Substitutions in a minibinder against an MBL fold metallo-hydrolase

The binder covered a surface of short helices and adjoining loops on an MBL fold metallo-hydrolase from an Acidimicrobiia bacterium, where exposed hydrophobic side chains lay among charged ones. All structures and outcomes described here were obtained by computation, and none was measured experimentally.

Target sequence, possibly one domain of the protein: MEIIPGVHNGGDSITNWYAVEDGGRVTLVDAGLPRHWDQVAAVLAAMGRGPSDVEAVVLTHAHVDHIGFAERARTELGATIRAHATDALVAEGKAEGERVTVGKLPLWKPAVWKFLVVMMRGGALKEMTVGEVVGADDGEILDVPGRPRLVHTPGHTPGSAAYHFPDHGILFSGDTLVTLAMTGGPVGPQIMPDDFHADPVAVRDSALALASIDASLVLPGHGPAFRGTPADAVAAL

Starting binder, 69 residues: SRREEEMRRLRRALAFLPEMMDVAKEARKSGNPDGSEEIEEAEELLSAEIEKVKAELERLSRDDDFDDR

Predicted complex (target, then binder):
């Protein structure tokens, strides 16, 4: 689905991944679930692009619903996979990641089971690794289409990142700031419940810090686009 | 080796997936009708994945010469 010219999303009712066009070349933001791979050619075609135009994937963090097709993009499209250095090691299987403890989730809510089924249907029950992820640090401008700046946003995972694409006026917030919680409830800027984060205090601090970023659109890992500034999104928390 | 790494991943899955199945079965006992179809589907998906993992682990255990499978 086109969000603005040159920026499209894929995914499902729960999880997003994005395609950003710059000068005829494409950067993907996140890699969804494994089964979202089947959407990639159609999303690119809707942008007037093809698989050979994808140069990079930038990962917000190393959870299964955000790295799902990254290894296929690396091996079949030749894409360079980028992430914050800490989660790059997790995505490569060289460090232990934080797992969401399913038993701690509010399992009495139907929305939680809908989320779990979507994850399972998408292929999240299989462990996956990415053969090579080139790490980056806070503040680094990545040499990929769109030249995003990595903003380190620890809390959801230790290596969580947001990506600021200044030429498009977009902040990709990953799971630090979402517009739909996997537990259901209202749509709009929010931080997911504490049980979804490795460090709930840190994620709140990271989300609040996004307010200083100069953008007019916030695109989260979960839920619809927020058509406003990061400051407006943070004010709504 | 790649074979040993894959077997380790599969053994972790056999520790984890049955725990998820127990969670789903307990949630079904709560009797919440609004989520019962999702819980039932979760049980079916988990059952299928458990069987796949068992079969693959048995295959790798019998075939010492296939490091990249």
């Amino acid at each position: 689905m086109e969000i603005i010219p040159g920026v499209h999303n894929g995914g499902d009712s729960i999880t997003n991944w994005y395609a950003v066009e710059d000068g005829g070349r494409v950067t993907l933001v996140d890699a969804g679930l494994p089964r979202h791979w089947d959407q990639v050619a159609a999303v690119l075609a809707a942008m007037g692009r093809g698989p050979s135009d994808v140069e990079a994937v930038v990962l917000t963090h190393a959870h299964v619903d955000h790295i799902g097709f990254a290894e296929r993009a690396r091996t079949e499209l030749g894409a360079t996979i980028r992430a914050h250095a800490t989660d790059a090691l997790v995505a490569e299987g060289k460090a232990e990641g934080e797992r969401v403890t399913v038993g701690k989730l509010p399992l009495w809510k139907p929305a939680v089971w809908k989320f779990l089924v979507v994850m399972m249907r998408g292929g999240a029950l299989k462990e996956m690794t990415v053969g090579e992820v080139v790490g980056a640090d806070d503040g680094e401008i990545l040499d990929v289409p769109g030249r995003p700046r990595l903003v380190h946003t620890p809390g959801h995972t230790p290596g969580s990142a947001a990506y600021h694409f200044p030429d498009h006026g977009i902040l990709f917030s990953g799971d630090t700031l979402v517009t739909l919680a996997m537990t259901g409830g209202p749509v709009g800027p929010q931080i997911m419940p504490d049980d979804f984060h490795a460090d709930p205090v840190a994620v709140r601090d990271s989300a609040l810090a996004l307010a200083s970023i100069d953008a007019s659109l916030v695109l989260p890992g979960h839920g619809p686009a927020f058509r406003g500034t990061p400051a407006d999104a943070v004010a709504a928390l | 080796s790649r074979r040993e790494e894959e077997m380790r991943r599969l053994r972790r899955a056999l520790a984890f997936l049955p725990e998820m199945m127990d969670v789903a079965k307990e949630a079904r006992k709560s009797g919440n009708p609004d989520g019962s179809e999702e819980i039932e589907e979760a049980e079916e998906l988990l059952s299928a994945e458990i069987e796949k993992v068992k079969a693959e682990l048995e295959r790798l255990s019998r075939d010492d010469d296939f490091d990249d499978r």

The covered surface included the target's helical residues V102, P110, W113, K114, V117, M120 and R121, and its loop residues L107, W108, L125, K126 and E127. The binder met it with two helices, and with N32 in the loop between them. At each step, substitutions were made in the reference, meaning the best design up to that point, and the variant was compared with it. Substitutions always refer to binder residues.

The first step combined L17W in helix 1 with E38I in helix 2, and the variant came out far behind in the prediction. Binder L17 had packed against target L125, and binder E38 against target W113 and K114. The variant had no reliable binding pose, so its new contacts could not be read. Tryptophan may have been too bulky, or the β-branched isoleucine may have fitted poorly, but the two effects could not be separated.

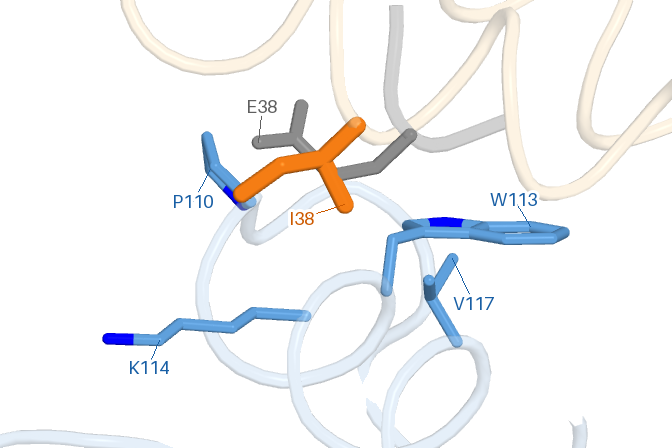
E38I beside target P110, W113, K114 and V117, with the old side chain in gray, the new one in orange and target residues in blue. Throughout, dashed lines are the polar contacts of just the one model drawn; only those that persist from model to model count as bonds in the text.

F16E in helix 1 and E49T in helix 2 were introduced next, giving a design that was much less likely to bind, by the model. Binder F16 had only grazed target R99, while E49 had lain against target L125 and K126. The variant could not be placed with confidence. Exchanging an aromatic ring for a charge, or shortening a side chain that reached the target's loop, could each have been responsible.

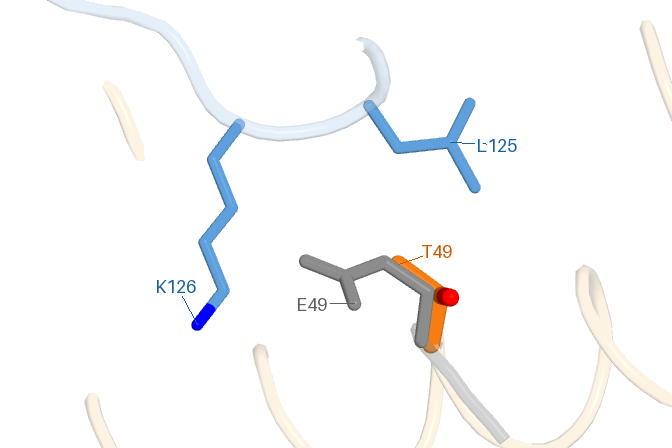
E49T near target L125 and K126, with the variant laid onto the earlier design's pose.

R9N, in helix 1, was computed to be strongly unfavorable. The arginine had formed a hydrogen bond with target T129, and without it no dependable pose emerged. Asparagine can also form hydrogen bonds, but it is much shorter and uncharged, so it probably could not serve a part of the target that included the acidic E127.

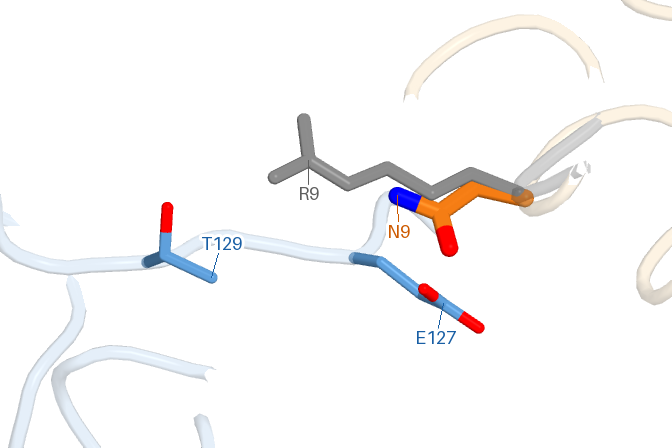
R9N near target E127 and T129, with the variant laid onto the earlier design's pose.

With D34G and L45M, both in helix 2, the binder underperformed in silico. Binder D34 had rested on target P110, which glycine scarcely reached. L45 had packed on target M120, and methionine contacted both M120 and R121. Elsewhere, binder M20 gained contact with target L125, and the hydrogen bond from binder N32 moved from the backbone of target W108 to that of L107. Reduced packing on P110 or the greater flexibility of either new residue may have outweighed the gains.

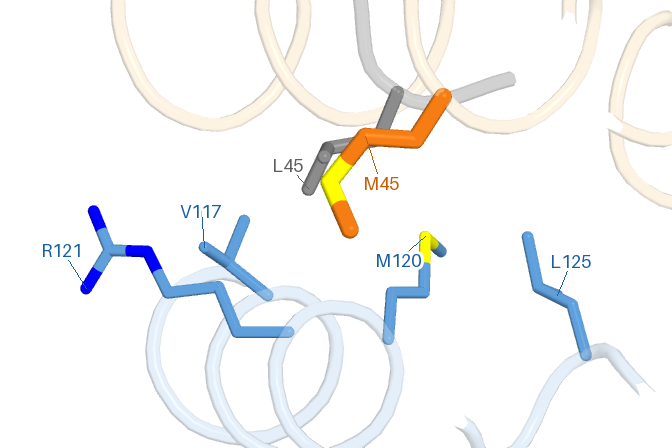
L45M with target V117, M120, R121 and L125.

The single substitution I39F, in helix 2, left the design far behind in the prediction. Isoleucine had packed on the indole ring of target W113, and the phenylalanine variant yielded no trustworthy pose. Although aromatic rings often pair well, the space beside W113 may have suited only a more compact hydrophobic group.

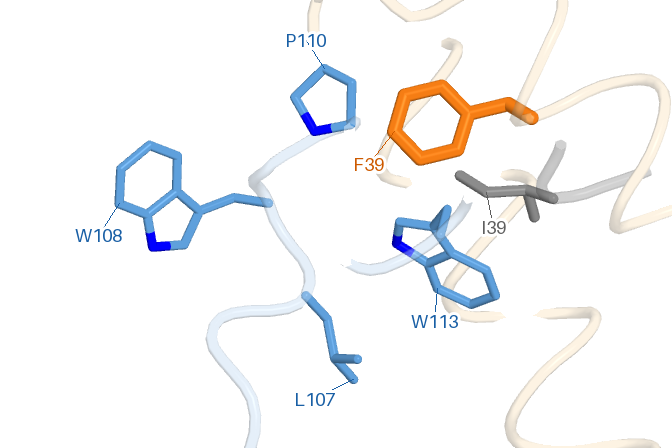
I39F with target L107, W108, P110 and W113.

At the same position, I39Q was predicted to bind more weakly, though by a smaller margin. Here too the contact with target W113 gave way to an uncertain pose. Glutamine would have brought a polar amide to a nonpolar ring face. Taken together, the two variants suggested that both the shape and the hydrophobicity of isoleucine mattered.

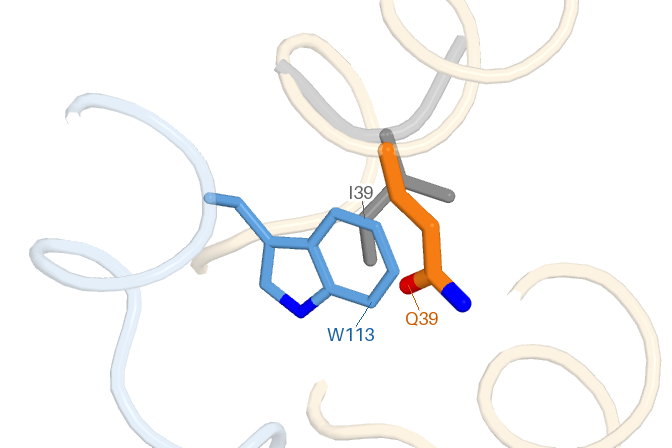
I39Q with target W113.

F16W, in helix 1, outperformed the starting design in silico. Whereas phenylalanine had made only glancing contact with target R99, tryptophan packed against target L125. The larger ring plausibly covered more of this leucine, which binder L17, L46 and E49 also contacted. The variant became the reference.

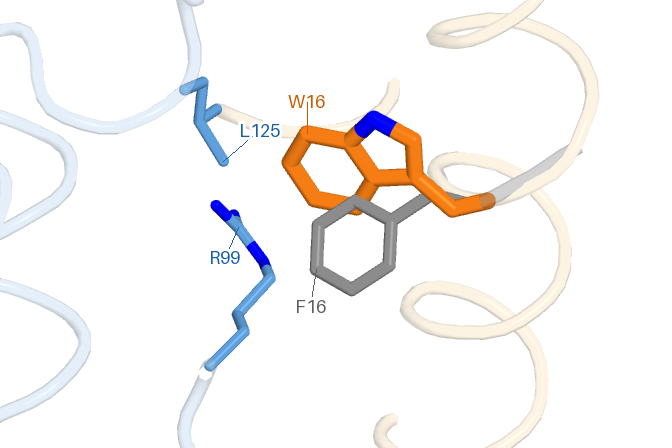
F16W with target R99 and L125.

The next step paired V23I in helix 1 with G35A in helix 2, and the result was predicted to bind more tightly. In the reference, binder V23 packed on target W113; isoleucine instead made light contacts spread over target V102, G103, L107 and W113. Binder G35 had hardly met target P110, whereas alanine packed on it. The added methyl group may have filled a small gap, and alanine also favors a helix more than glycine does, but neither substitution was tested alone. Both were carried forward.

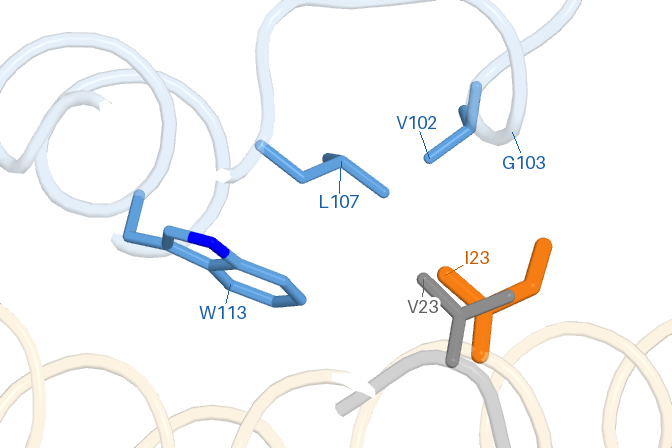
V23I with target V102, G103, L107 and W113.

L45V, in helix 2, made binding far less likely, by the model. Like leucine, valine contacted target M120, and it also touched R121, but the nearby binder residue A42 lost its packing on M120. The shorter, β-branched side chain, which is less suited to a helix, may have changed how helix 2 sat on the target. The contacts did not fully explain the size of the loss.

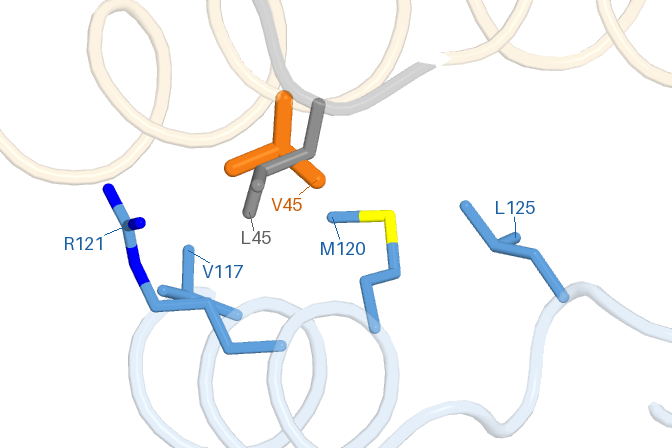
L45V with target V117, M120, R121 and L125.

The variant carrying E38L, in helix 2, came out ahead in the prediction. Leucine kept the contacts that glutamate had made with target W113 and K114, and added packing on P110. Glutamate had formed no salt bridge with K114, so little was probably lost with its charge, while leucine suited the two rings and the aliphatic part of the lysine. Isoleucine had been tried here only alongside L17W, so the two isomers could not be compared directly. E38L was kept in the new reference.

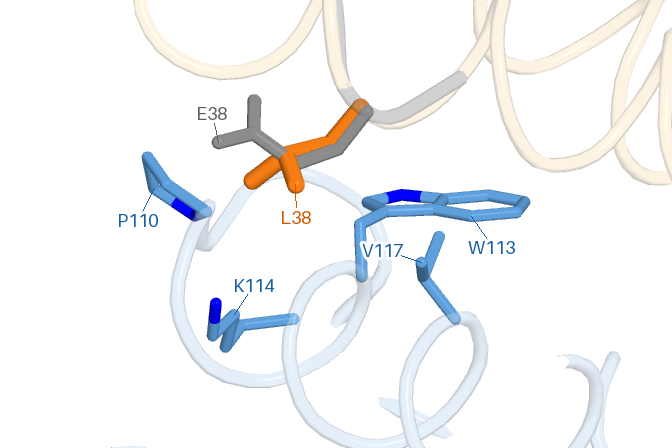
E38L with target P110, W113, K114 and V117.

A27Q, in helix 1, came out about level with the reference in the prediction. Alanine had packed on target W113, and glutamine reached L107 as well. However, binder I23 lost the packing it by then made on target V102, and binder L38 lost contact with P110. The gain and the losses may have offset one another, and alanine was retained.

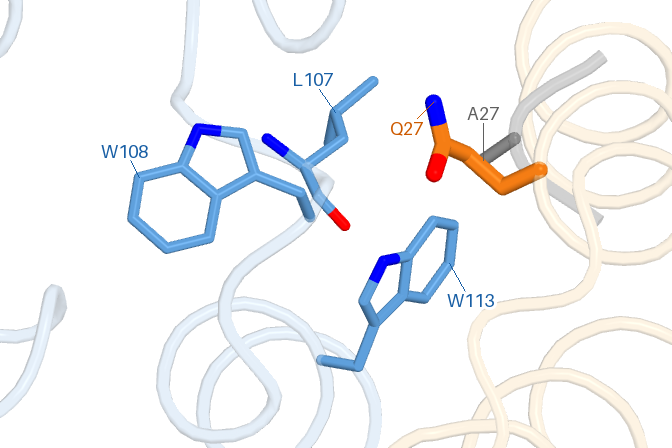
A27Q with target L107, W108 and W113.

A35K, in helix 2, was computed to be unfavorable. Alanine had packed only on target P110, while lysine contacted W108, P110 and W113 and formed a hydrogen bond to the backbone of L107. Binder L38 gained contact with target V117 but lost P110, and binder N32 lost its hydrogen bond to the backbone of W108. The long, charged side chain appeared to make its contacts at the expense of its neighbors, in a space where a methyl group had sufficed.

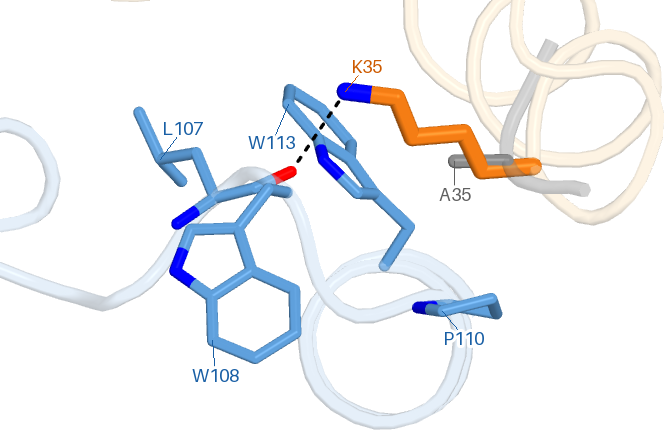
A35K with target L107, W108, P110 and W113.

When M20V was combined with A27Q, both in helix 1, predicted binding was essentially unchanged. Binder M20 had packed on target V102, whereas valine only brushed V102 and M120. Glutamine again extended the contacts of position 27 from target W113 to L107, and binder L38 again lost P110. Binder N32 gained a hydrogen bond to the backbone of L107, and A35 gained packing on W113. Since A27Q alone had been neutral, the smaller hydrophobic residue at position 20 seemed to be tolerated. The reference was not replaced.

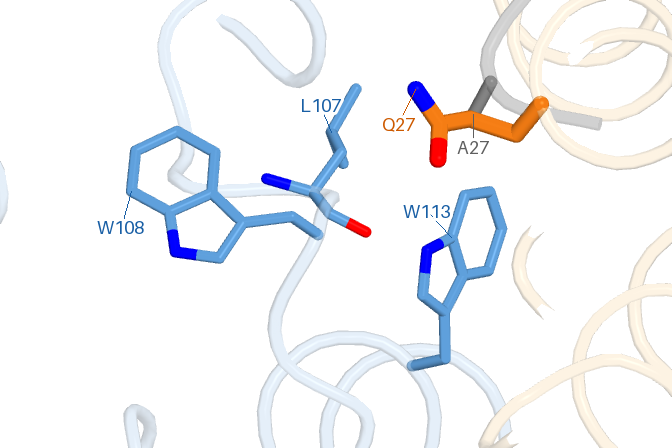
A27Q, in the variant also carrying M20V, with target L107, W108 and W113.

I39W together with E41T, both in helix 2, underperformed by a wide margin in silico. Binder I39 had packed on target W113, and E41 had packed on V117 and formed a salt bridge with R121. No convincing pose was found for the variant. A poor fit for tryptophan would agree with the phenylalanine result, but threonine also removed the charge that paired with R121, and either could have caused the loss.

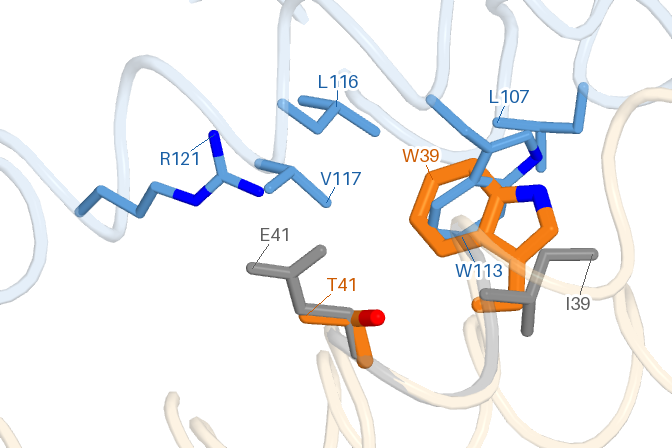
E41T and I39W with target L107, W113, L116, V117 and R121, with the variant laid onto the earlier design's pose.

W16Y and E26G, both in helix 1, were together computed to be roughly neutral. Tryptophan had packed on target L125, and tyrosine instead formed a hydrogen bond to its backbone, while binder M20 shifted from target V102 to L125. Position 26 had no persistent contact with the target as either residue. The hydrogen bond and the shifted methionine may have compensated for the lost ring packing. Neither substitution was adopted.

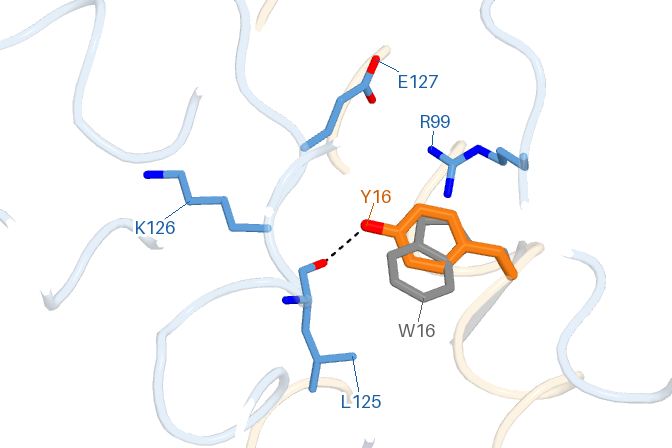
W16Y with target R99, L125, K126 and E127.

R9E, in helix 1, was predicted to bind much more weakly. In the reference, arginine lay against target E127, whereas glutamate made no lasting contact with the target. The reversed charge was probably repelled by E127. Because neutral asparagine had also fared very poorly, the position appeared to need the reach or positive charge of arginine, beyond simply avoiding an acid.

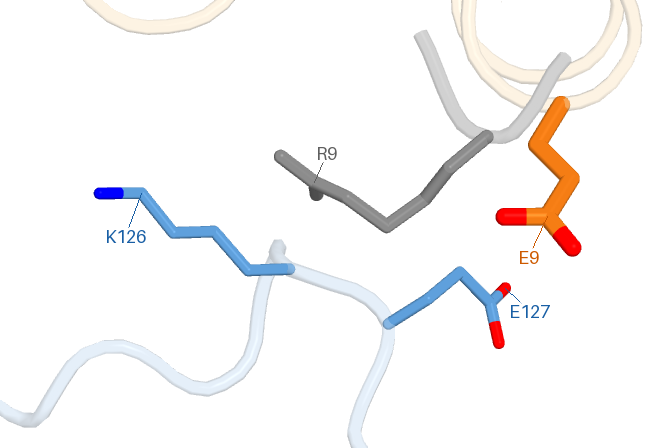
R9E with target K126 and E127.

The best design overall carried F16W, V23I, G35A and E38L. It came out far ahead of the starting binder in the prediction, and its interface was modelled with confidence.

Final binder: SRREEEMRRLRRALAWLPEMMDIAKEARKSGNPDASELIEEAEELLSAEIEKVKAELERLSRDDDFDDR

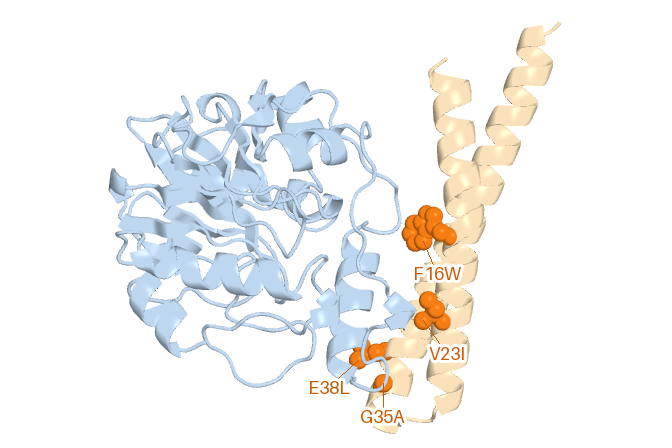
The whole final complex, with the target in pale blue, the binder in pale orange and the side chains that differ from the start as orange spheres.

Overall, the predictions favored close hydrophobic packing on two parts of the target. Around target P110 and W113, they favored leucine at binder position 38, isoleucine at 39, and alanine at 35 paired with isoleucine at 23, which reached V102. Around target M120 and L125, they favored leucine at 45 and tryptophan at 16, with tyrosine a possible alternative. Binder A24, A42 and L46 also packed on these areas but were never varied. Among the polar contacts, the clearest preference was for arginine at 9 beside target E127. The best design also kept the salt bridges from binder R12 to target E127 and from binder E41 to target R121, and the hydrogen bond from binder N32 to the target backbone, although none was tested in isolation.

The predictions argued against aromatic or polar replacements at binder position 39, valine at 45, lysine at 35, and a short or acidic residue at 9, while positions 20 and 27 tolerated the changes tried. Added contacts were not enough in themselves: the model tended to favor side chains that covered nearby nonpolar surface without displacing their neighbors.